Substitutions in a minibinder against an IrrE N-terminal-like domain-containing protein

Our target is an IrrE N-terminal-like domain-containing protein from Nocardiaceae.

Here is the target sequence: MAKSSKWHPWRYIRDHHPHLRVHFVDPAEGSAGHVTRRGIEIDKTCNQAERRSTLTHELTHYERGPVPDHPYFGPREERVVERLTARQLIELDHLVDALLWTRGRVNDDTAEELWVDLEVLETRIQHLTPRERDYVEREITRRQP

And here is the starting binder: METLAEIFRASGSRDEAIERLHREIARVDEALARAFARRRERGVSPEELLDLYEDAYEIVRRR

The two are predicted to dock like this:
């Protein structure tokens, strides 16, 4: 069984973006985080799992750069960032381990095992490639009694 | 305006198609074209870049 999460957004920022600052701020309506010219802002009421997920999401926006406020391309970019974030938060082998633990169920217990909310887990599963899906199915079959 | 099919037919490569699409989009929405150019600078894959330009071109054609 793989040990705890290997993805460490705080360590990653220290190593790859040493001048990028993260601020914990009062919650803004409708969002747990933002990329601003001062750095990344995160809702100070987020717990540790939410901070990890939110920071990963905003870091993904930061590395990809802004798009203009556009009725088509804004939502399009958000969907891409959500998919990439879920992929970063949930490595494929960790997904297999969690599904084995929950006997193939995709629910709050599965998400808790992965330190994400259910929406992130559902996004990860929804965007499995055919090759990834085959791998997950084979590993679950192989490891089940 | 040319269709996407006409642009691809006239282009000898993916890079040439992207350049043609960029020019057409910039004539109508310079801010959008500039945002996509920044994505190219950041090393976004040619496939993603082409998908962005195709979507944008169809949007500007319809208006």
């Amino acid at each position: 069984m793989a040990k705890s999460s290997k993805w460490h957004p705080w360590r990653y920022i220290r190593d790859h973006h040493p001048h990028l600052r993260v601020h914990f701020v009062d919650p803004a309506e409708g969002s747990a985080g933002h990329v601003t010219r001062r750095g990344i802002e995160i809702d100070k009421t987020c717990n540790q799992a939410e901070r990890r997920s939110t920071l990963t999401h905003e870091l993904t926006h930061y590395e990809r750069g802004p798009v203009p406020d556009h009725p088509y391309f804004g939502p399009r970019e958000e969907r891409v960032v959500e998919r990439l974030t879920a992929r970063q938060l949930i490595e494929l082998d960790h997904l297999v381990d969690a599904l084995l633990w929950t006997r193939g169920r995709v629910n709050d217990d599965t998400a808790e095992e992965l330190w994400v909310d259910l929406e992130v887990l559902e996004t990860r599963i929804q965007h499995l490639t055919p090759r990834e899906r085959d791998y997950v199915e084979r590993e679950i079959t192989r490891r089940q009694p | 305006m040319e269709t996407l099919a006409e642009i691809f037919r006239a282009s000898g490569s993916r890079d040439e198609a992207i350049e043609r699409l960029h020019r057409e989009i910039a004539r109508v929405d310079e801010a959008l074209a500039r945002a996509f150019a920044r994505r190219r600078e950041r090393g976004v894959s040619p496939e993603e870049l082409l998908d962005l330009y195709e979507d944008a071109y169809e949007i500007v054609r319809r208006r």

All the structures we discuss are computed, and the effects on binding are estimates that have not been tested by experiment.

We begin with Arg39Ile, in the binder's third helix, which is predicted to be a large setback for binding. The arginine lies against target Arg64, hydrogen bonds to the backbone of Arg64 and Gly65, and forms a salt bridge with target Glu77. Isoleucine's short hydrocarbon side chain can make none of those polar links, which may be why this mutant cannot be placed reliably on the target. The starting design remains the parent sequence, the one we build on.

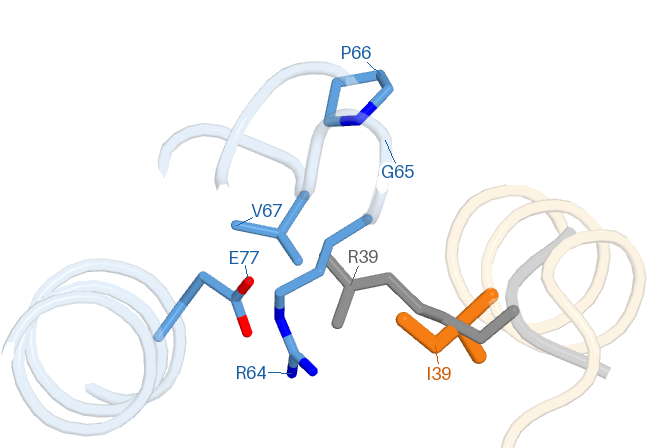
Arg39Ile laid onto the earlier pose, with the old side chain in gray, the new one in orange, and target residues, including Arg64, Gly65 and Glu77, in blue. Throughout, dashed lines are the polar contacts of just the one model drawn; only those that persist from model to model count as bonds in the text.

One turn back along that helix, the Ala35Trp mutant is predicted to bind more tightly than the parent sequence. Alanine touches only target Pro68. Tryptophan keeps that contact, reaches target Glu77 and hydrogen bonds to the backbone of target Pro66. There is a price: binder Leu32 leaves Pro68, and binder Arg39 loses its Gly65 hydrogen bond and its salt bridge. A broad ring with its own hydrogen bond donor seems to be worth more, and we carry Trp35 forward.

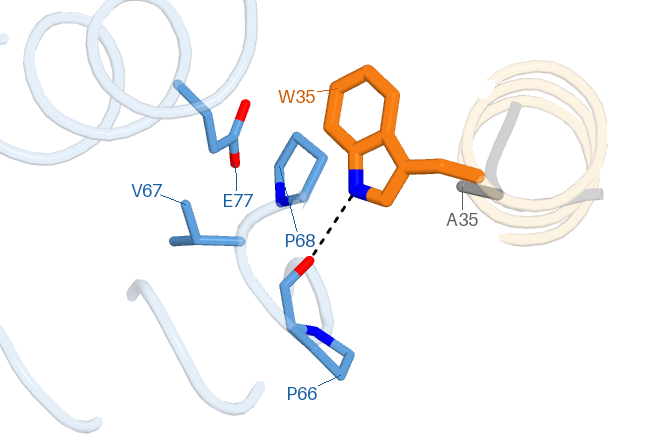
Ala35Trp beside target Pro66, Val67, Pro68 and Glu77.

With Arg39Glu, modelled binding appears greatly diminished. Binder Arg39 sits near the positive charge of target Arg64, so you might expect a negative charge to help. But glutamate is shorter and cannot donate the hydrogen bond to the Arg64 backbone, and no dependable bound arrangement emerges. Reach and hydrogen bonding may count for more here than opposite charges. We keep the arginine.

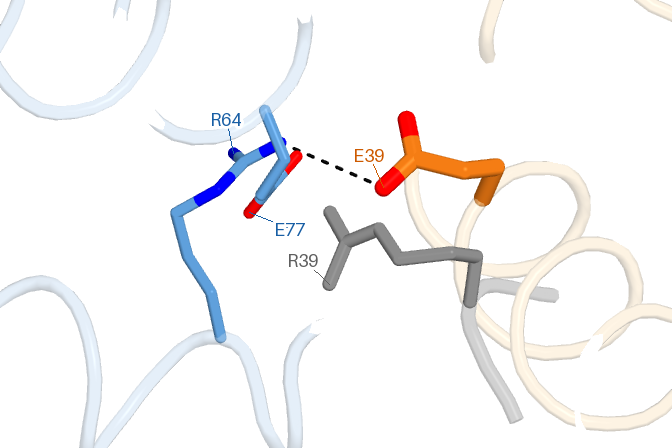
Arg39Glu with target Arg64 and Glu77.

The double mutant Trp35Leu with Phe36Trp, both in the third helix, probably binds far worse, going by the prediction. Leu35 rests on target Pro68 and His70 but gives up the Pro66 hydrogen bond and the Glu77 contact. Trp36 meets target Phe73, as phenylalanine does, while binder Arg39 trades its packing on Arg64 for a salt bridge with Glu77. Losing the ring at position 35 is a plausible cause, though we cannot separate the two substitutions. Neither is kept.

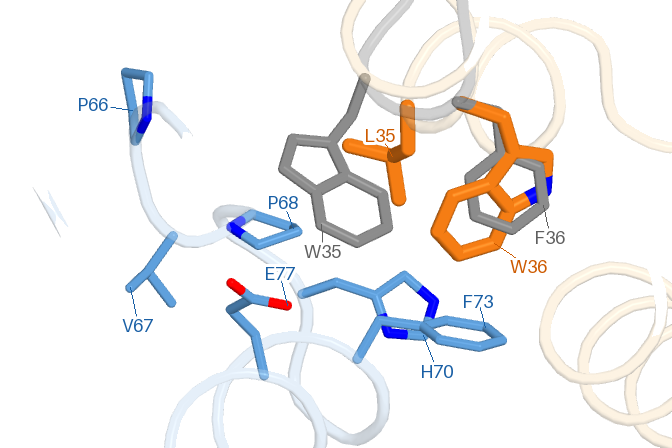
Trp35Leu and Phe36Trp near target Pro66, Pro68, His70, Phe73 and Glu77.

Introduced into a loop position of the binder, Asp29Asn is a predicted setback. It removes a negative charge while keeping nearly the same shape. Both side chains only graze target His70, so the contacts do not explain the loss. The parent sequence stands.

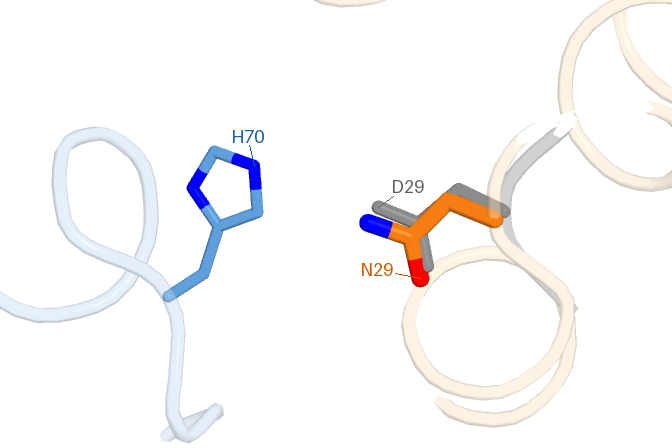
Asp29Asn next to target His70.

At the same position, the Asp29His mutant is expected to bind less tightly than the parent sequence. Histidine, too, makes only glancing contact with target His70. Both replacements remove the negative charge, so that charge may be useful, but no change in contacts confirms it. Asp29 stays.

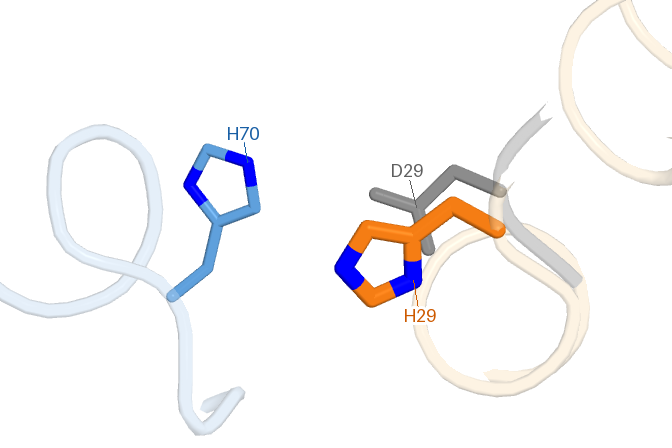
Asp29His next to target His70.

Now we move to the binder's fourth helix, where, in the presence of Asp55Trp, computed binding appears sharply reduced. The aspartate hydrogen bonds to target Tyr72, lies against Tyr72 and Phe73, and forms a salt bridge with target Arg76. With tryptophan, the binder finds no convincing position on the target. The charge is gone, and the large ring may simply not fit. We set this mutant aside.

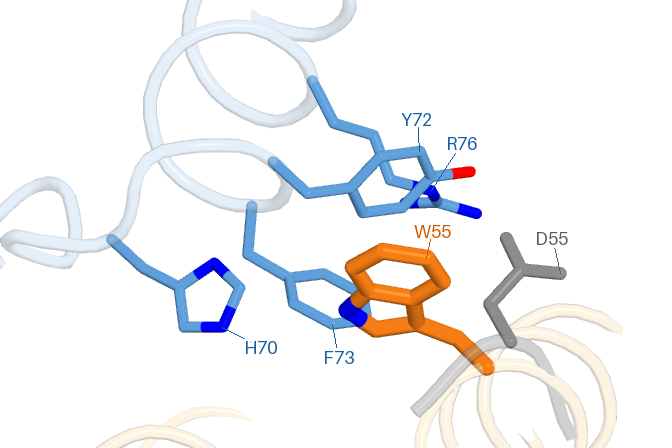
Asp55Trp laid onto the earlier pose, with target His70, Tyr72, Phe73 and Arg76.

The mutant combining Val44Ile, in a loop, with Ile59Tyr, in the fourth helix, probably binds better, according to the model. Neither residue at position 44 holds a steady contact with the target. At position 59, isoleucine lies against target Tyr72 and Phe73, and tyrosine extends that coverage to His70. Meanwhile binder Arg42 moves its hydrogen bond from the backbone of target Glu63 to that of Tyr62, binder Arg39 loses its hydrogen bond to Arg64, and binder Leu52 leaves Arg76. An added ring among the target's rings is the more natural explanation, but neither substitution is tested alone. Both enter the parent sequence.

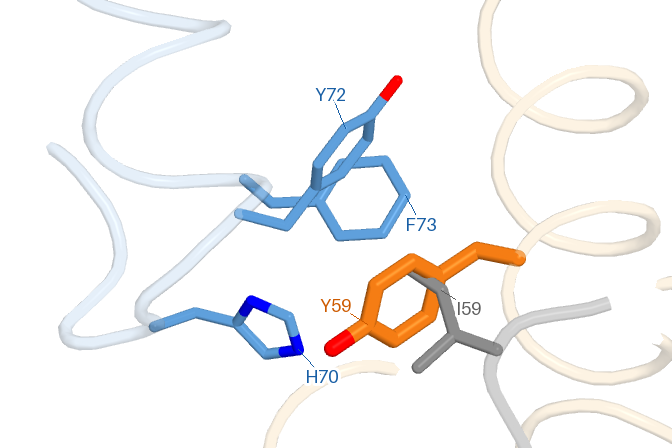
Ile59Tyr with target His70, Tyr72 and Phe73.

Introduced together into the third helix, Arg39Met and Arg42Leu are a major setback for predicted binding. Met39 scarcely reaches target Arg64. Leu42 still touches Arg64, but loses the arginine's contact with Gly65 and its hydrogen bond to the Tyr62 backbone. Farther off, binder Asp55 shifts from target Tyr72 to Phe73. Nonpolar side chains seem poorly suited to this stretch of exposed target backbone, and we retain both arginines.

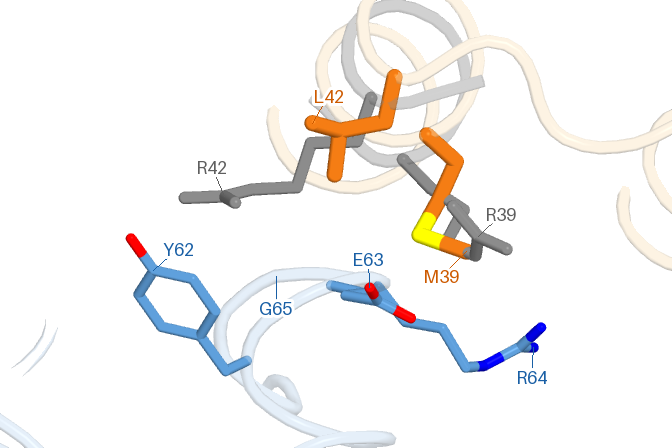
Arg39Met and Arg42Leu along target Tyr62, Glu63, Arg64 and Gly65.

The Phe36Leu mutant, also in the third helix, is computed to bind more tightly than the parent sequence. Phenylalanine touches target Phe73, whereas leucine has no lasting target contact at all. But consider its neighbours in the binder: Trp35 now reaches Phe73, and Arg39 recovers its hydrogen bond to the Arg64 backbone, although Leu32 loses a contact with target His70. Perhaps the smaller side chain gives those neighbours room to settle. We carry Leu36 forward.

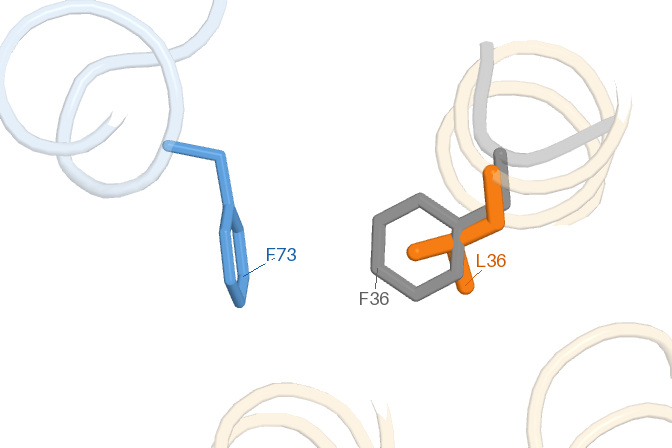
Phe36Leu with target Phe73.

With Arg42Glu in place, predicted binding appears much weaker. The arginine lies along target Arg64 and Gly65 and hydrogen bonds to the Tyr62 backbone, while glutamate only brushes Glu63, Arg64 and Gly65. An acid cannot donate that bond and is probably unwelcome near backbone carbonyls. Binder Arg39 gains a salt bridge with Glu77, apparently too little to compensate, so Arg42 stays.

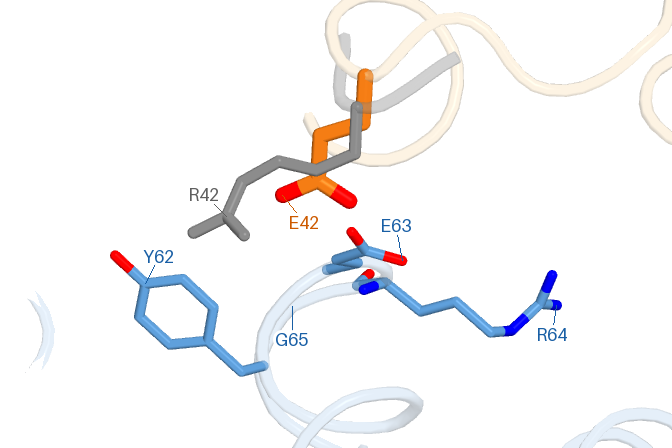
Arg42Glu beside target Tyr62, Glu63, Arg64 and Gly65.

The mutant pairing Trp35Tyr with Asp55Trp is predicted to bind far worse. It yields no trustworthy complex, so we can only say what is at risk: the grip of Trp35 on target Pro66, Pro68, Phe73 and Glu77, and the links from Asp55 to target Tyr72 and Arg76. Since Asp55Trp alone is very damaging in an earlier parent sequence, we learn little about tyrosine. We keep neither.

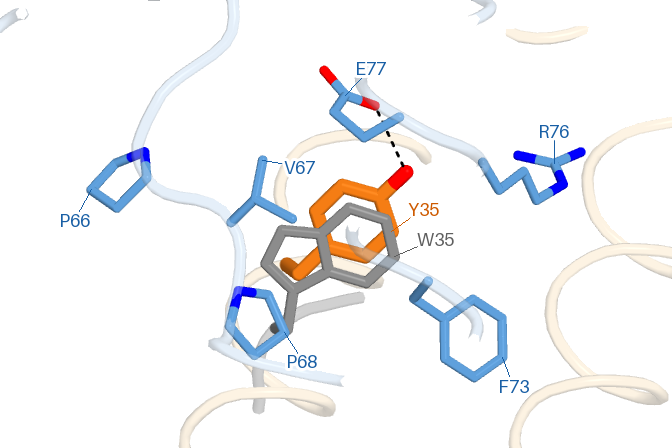
Trp35Tyr among target Pro66, Pro68, Phe73, Arg76 and Glu77.

Put into the binder together, Trp35Phe and Arg39Val are a severe setback for modelled binding. Again the binder's placement is uncertain. Phenylalanine lacks the ring NH that bonds to the backbone of target Pro66, and valine has neither the length nor the donor groups that arginine offers target Arg64. Either loss could be responsible, and the parent sequence is unchanged.

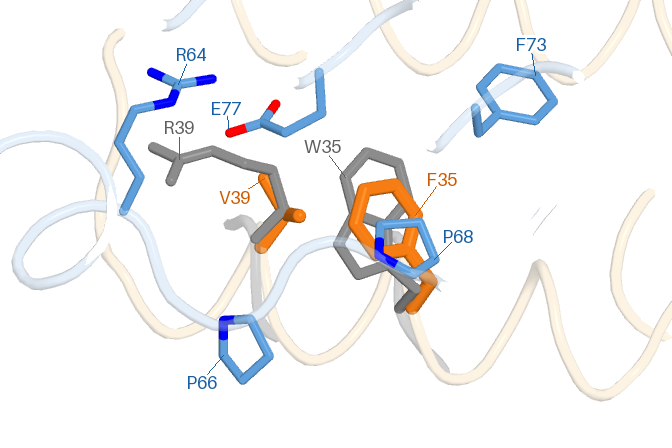
Trp35Phe and Arg39Val with target Arg64, Pro66, Pro68, Phe73 and Glu77.

Back in the fourth helix, the mutant with Leu52Gly and Asp55Ala is expected to bind about as tightly as the parent sequence. Leucine rests on target Phe73, while glycine hardly reaches Phe73 or Arg76. Alanine touches Phe73 but gives up the aspartate's hydrogen bond to Tyr72 and salt bridge with Arg76. Binder Arg39 also loses its hold on Arg64. New contacts, from binder Leu32 to target His70 and from binder Ile44 to target Arg64, may compensate. So the polar links of Asp55 look dispensable, at least in this pairing, which points toward bulk as the trouble with tryptophan there. With no clear gain, we stay with the parent sequence.

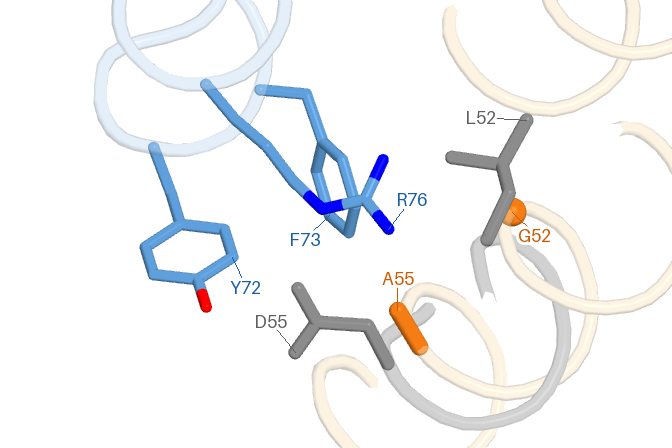
Leu52Gly and Asp55Ala facing target Tyr72, Phe73 and Arg76.

In the presence of Arg42Leu alone, computed binding appears greatly diminished. Leucine keeps the contact with target Arg64 but loses Gly65 and the Tyr62 hydrogen bond. Binder Trp35 also loses its bond to Pro66, although binder Arg39 pairs with Glu77. Taken with the glutamate result, this suggests that position 42 needs a long hydrogen bond donor. We keep the arginine.

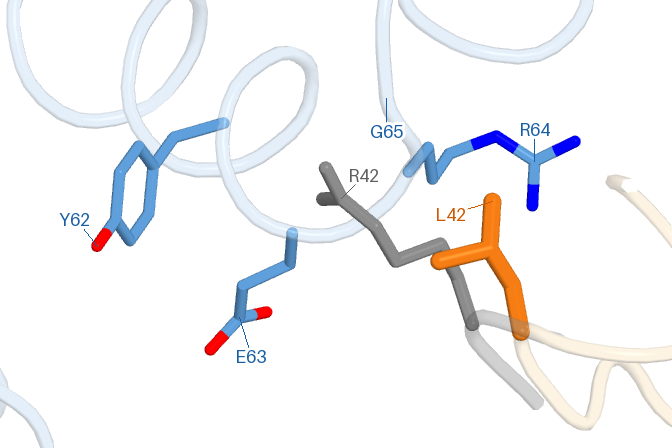
Arg42Leu beside target Tyr62, Glu63, Arg64 and Gly65.

The Trp35Ile mutant probably binds much worse, the prediction tells us. Isoleucine touches target Pro68, His70 and Phe73, but lacks the Pro66 hydrogen bond and the Glu77 contact. Binder Asp29 and Leu32 pick up contacts around target His70 and Tyr72, while binder Arg39 and Arg42 both lose their hydrogen bonds to the target backbone. Hydrophobic contact alone seems unable to replace the tryptophan, which stays.

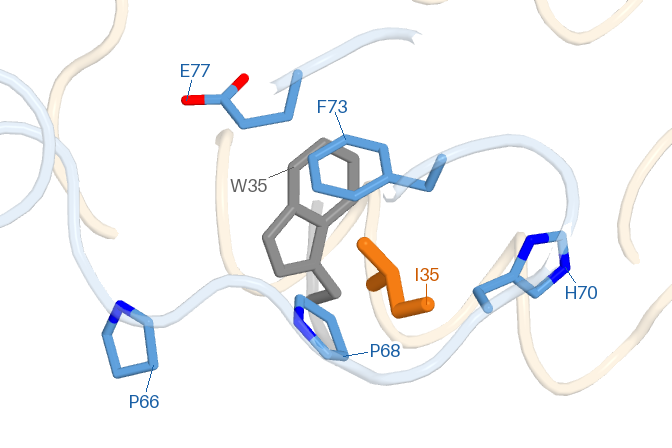
Trp35Ile with target Pro66, Pro68, His70, Phe73 and Glu77.

Restoring the starting residue with Trp35Ala is a large predicted setback. Alanine touches target Pro68 and Phe73 but misses Pro66 and Glu77. Binder Leu32 shifts from Phe73 to His70 and Tyr72, binder Leu36 moves onto Phe73, and binder Arg39 loses its packing and hydrogen bond with Arg64. The tryptophan may therefore help seat the whole helix, besides making its own contacts. We discard this substitution.

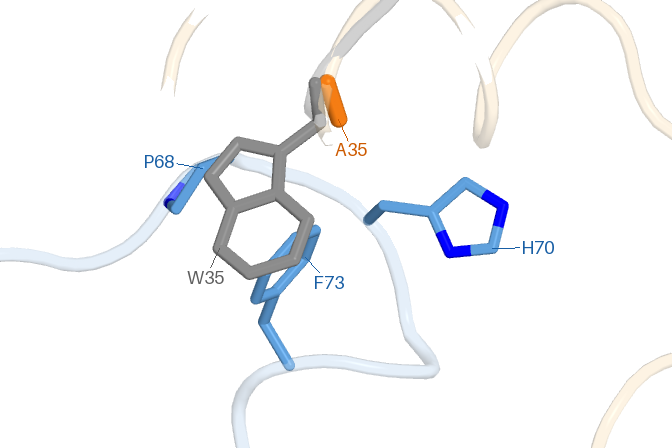
Trp35Ala, with the old binder laid onto the new pose, near target Pro68, His70 and Phe73.

The Leu52Phe mutant is modelled as binding far less tightly than the parent sequence. Leucine sits against target Phe73, but phenylalanine lies on Arg76 instead. Over in the third helix, binder Trp35 loses Phe73 and Glu77, and binder Arg42 loses its Tyr62 hydrogen bond. Because glycine here is tolerated alongside Asp55Ala, excess bulk is a likelier cause than the missing leucine contact. Leu52 stays.

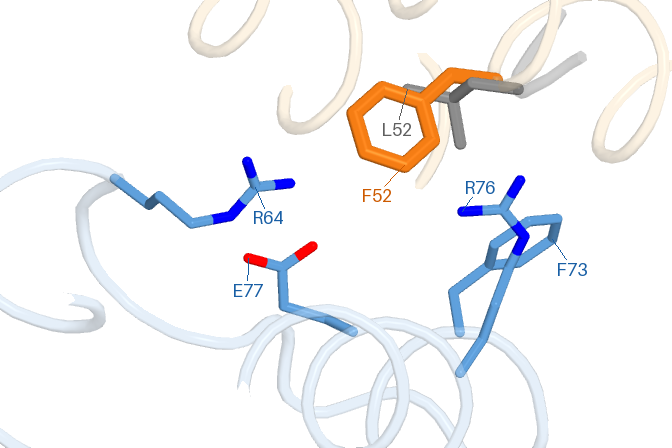
Leu52Phe among target Arg64, Phe73, Arg76 and Glu77.

So our best design overall is the one reached with Phe36Leu, carrying Ala35Trp, Phe36Leu, Val44Ile and Ile59Tyr. It is predicted to bind far better than the starting design, and its interface is modelled with confidence.

Here is its sequence: METLAEIFRASGSRDEAIERLHREIARVDEALARWLARRRERGISPEELLDLYEDAYEYVRRR

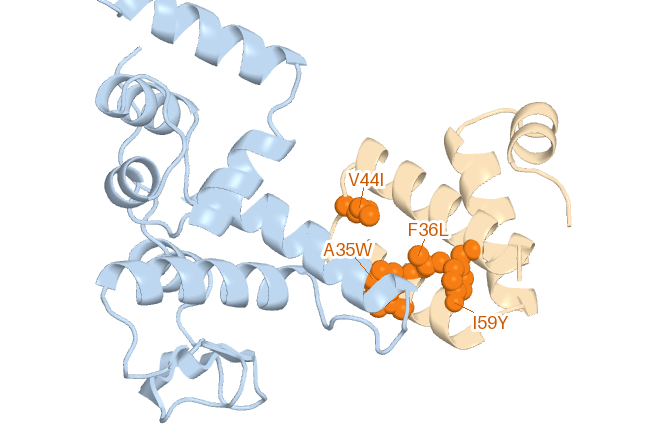
The whole final complex, with the target in pale blue, the binder in pale orange, and side chains that differ from the start as orange spheres.

What, then, does this target want from a binder? The predictions favor hydrogen bond donors along its backbone from Tyr62 to Pro66, and close packing around its Pro68, His70, Tyr72 and Phe73. In the binder's third helix, that means tryptophan at position 35, which does both jobs, and arginines at 39 and 42, despite the nearby positive charge of target Arg64, which pairs with binder Glu48. Leucine is preferred to phenylalanine at 36, even though it makes less contact itself.

Binder Leu32, Leu52 and Ala56 supply nonpolar packing on target Phe73. Tyrosine at 59 spans the target's aromatic residues, though its predicted benefit is seen only together with Val44Ile. Binder Asp55 suits target Tyr72 and Arg76, but shrinking it along with Leu52 makes little predicted difference.

The predictions argue against small or aliphatic residues at binder position 35, acidic or nonpolar ones at 39 and 42, and bulky rings at 52 and 55. They also favor keeping aspartate at 29, for reasons the contacts leave open.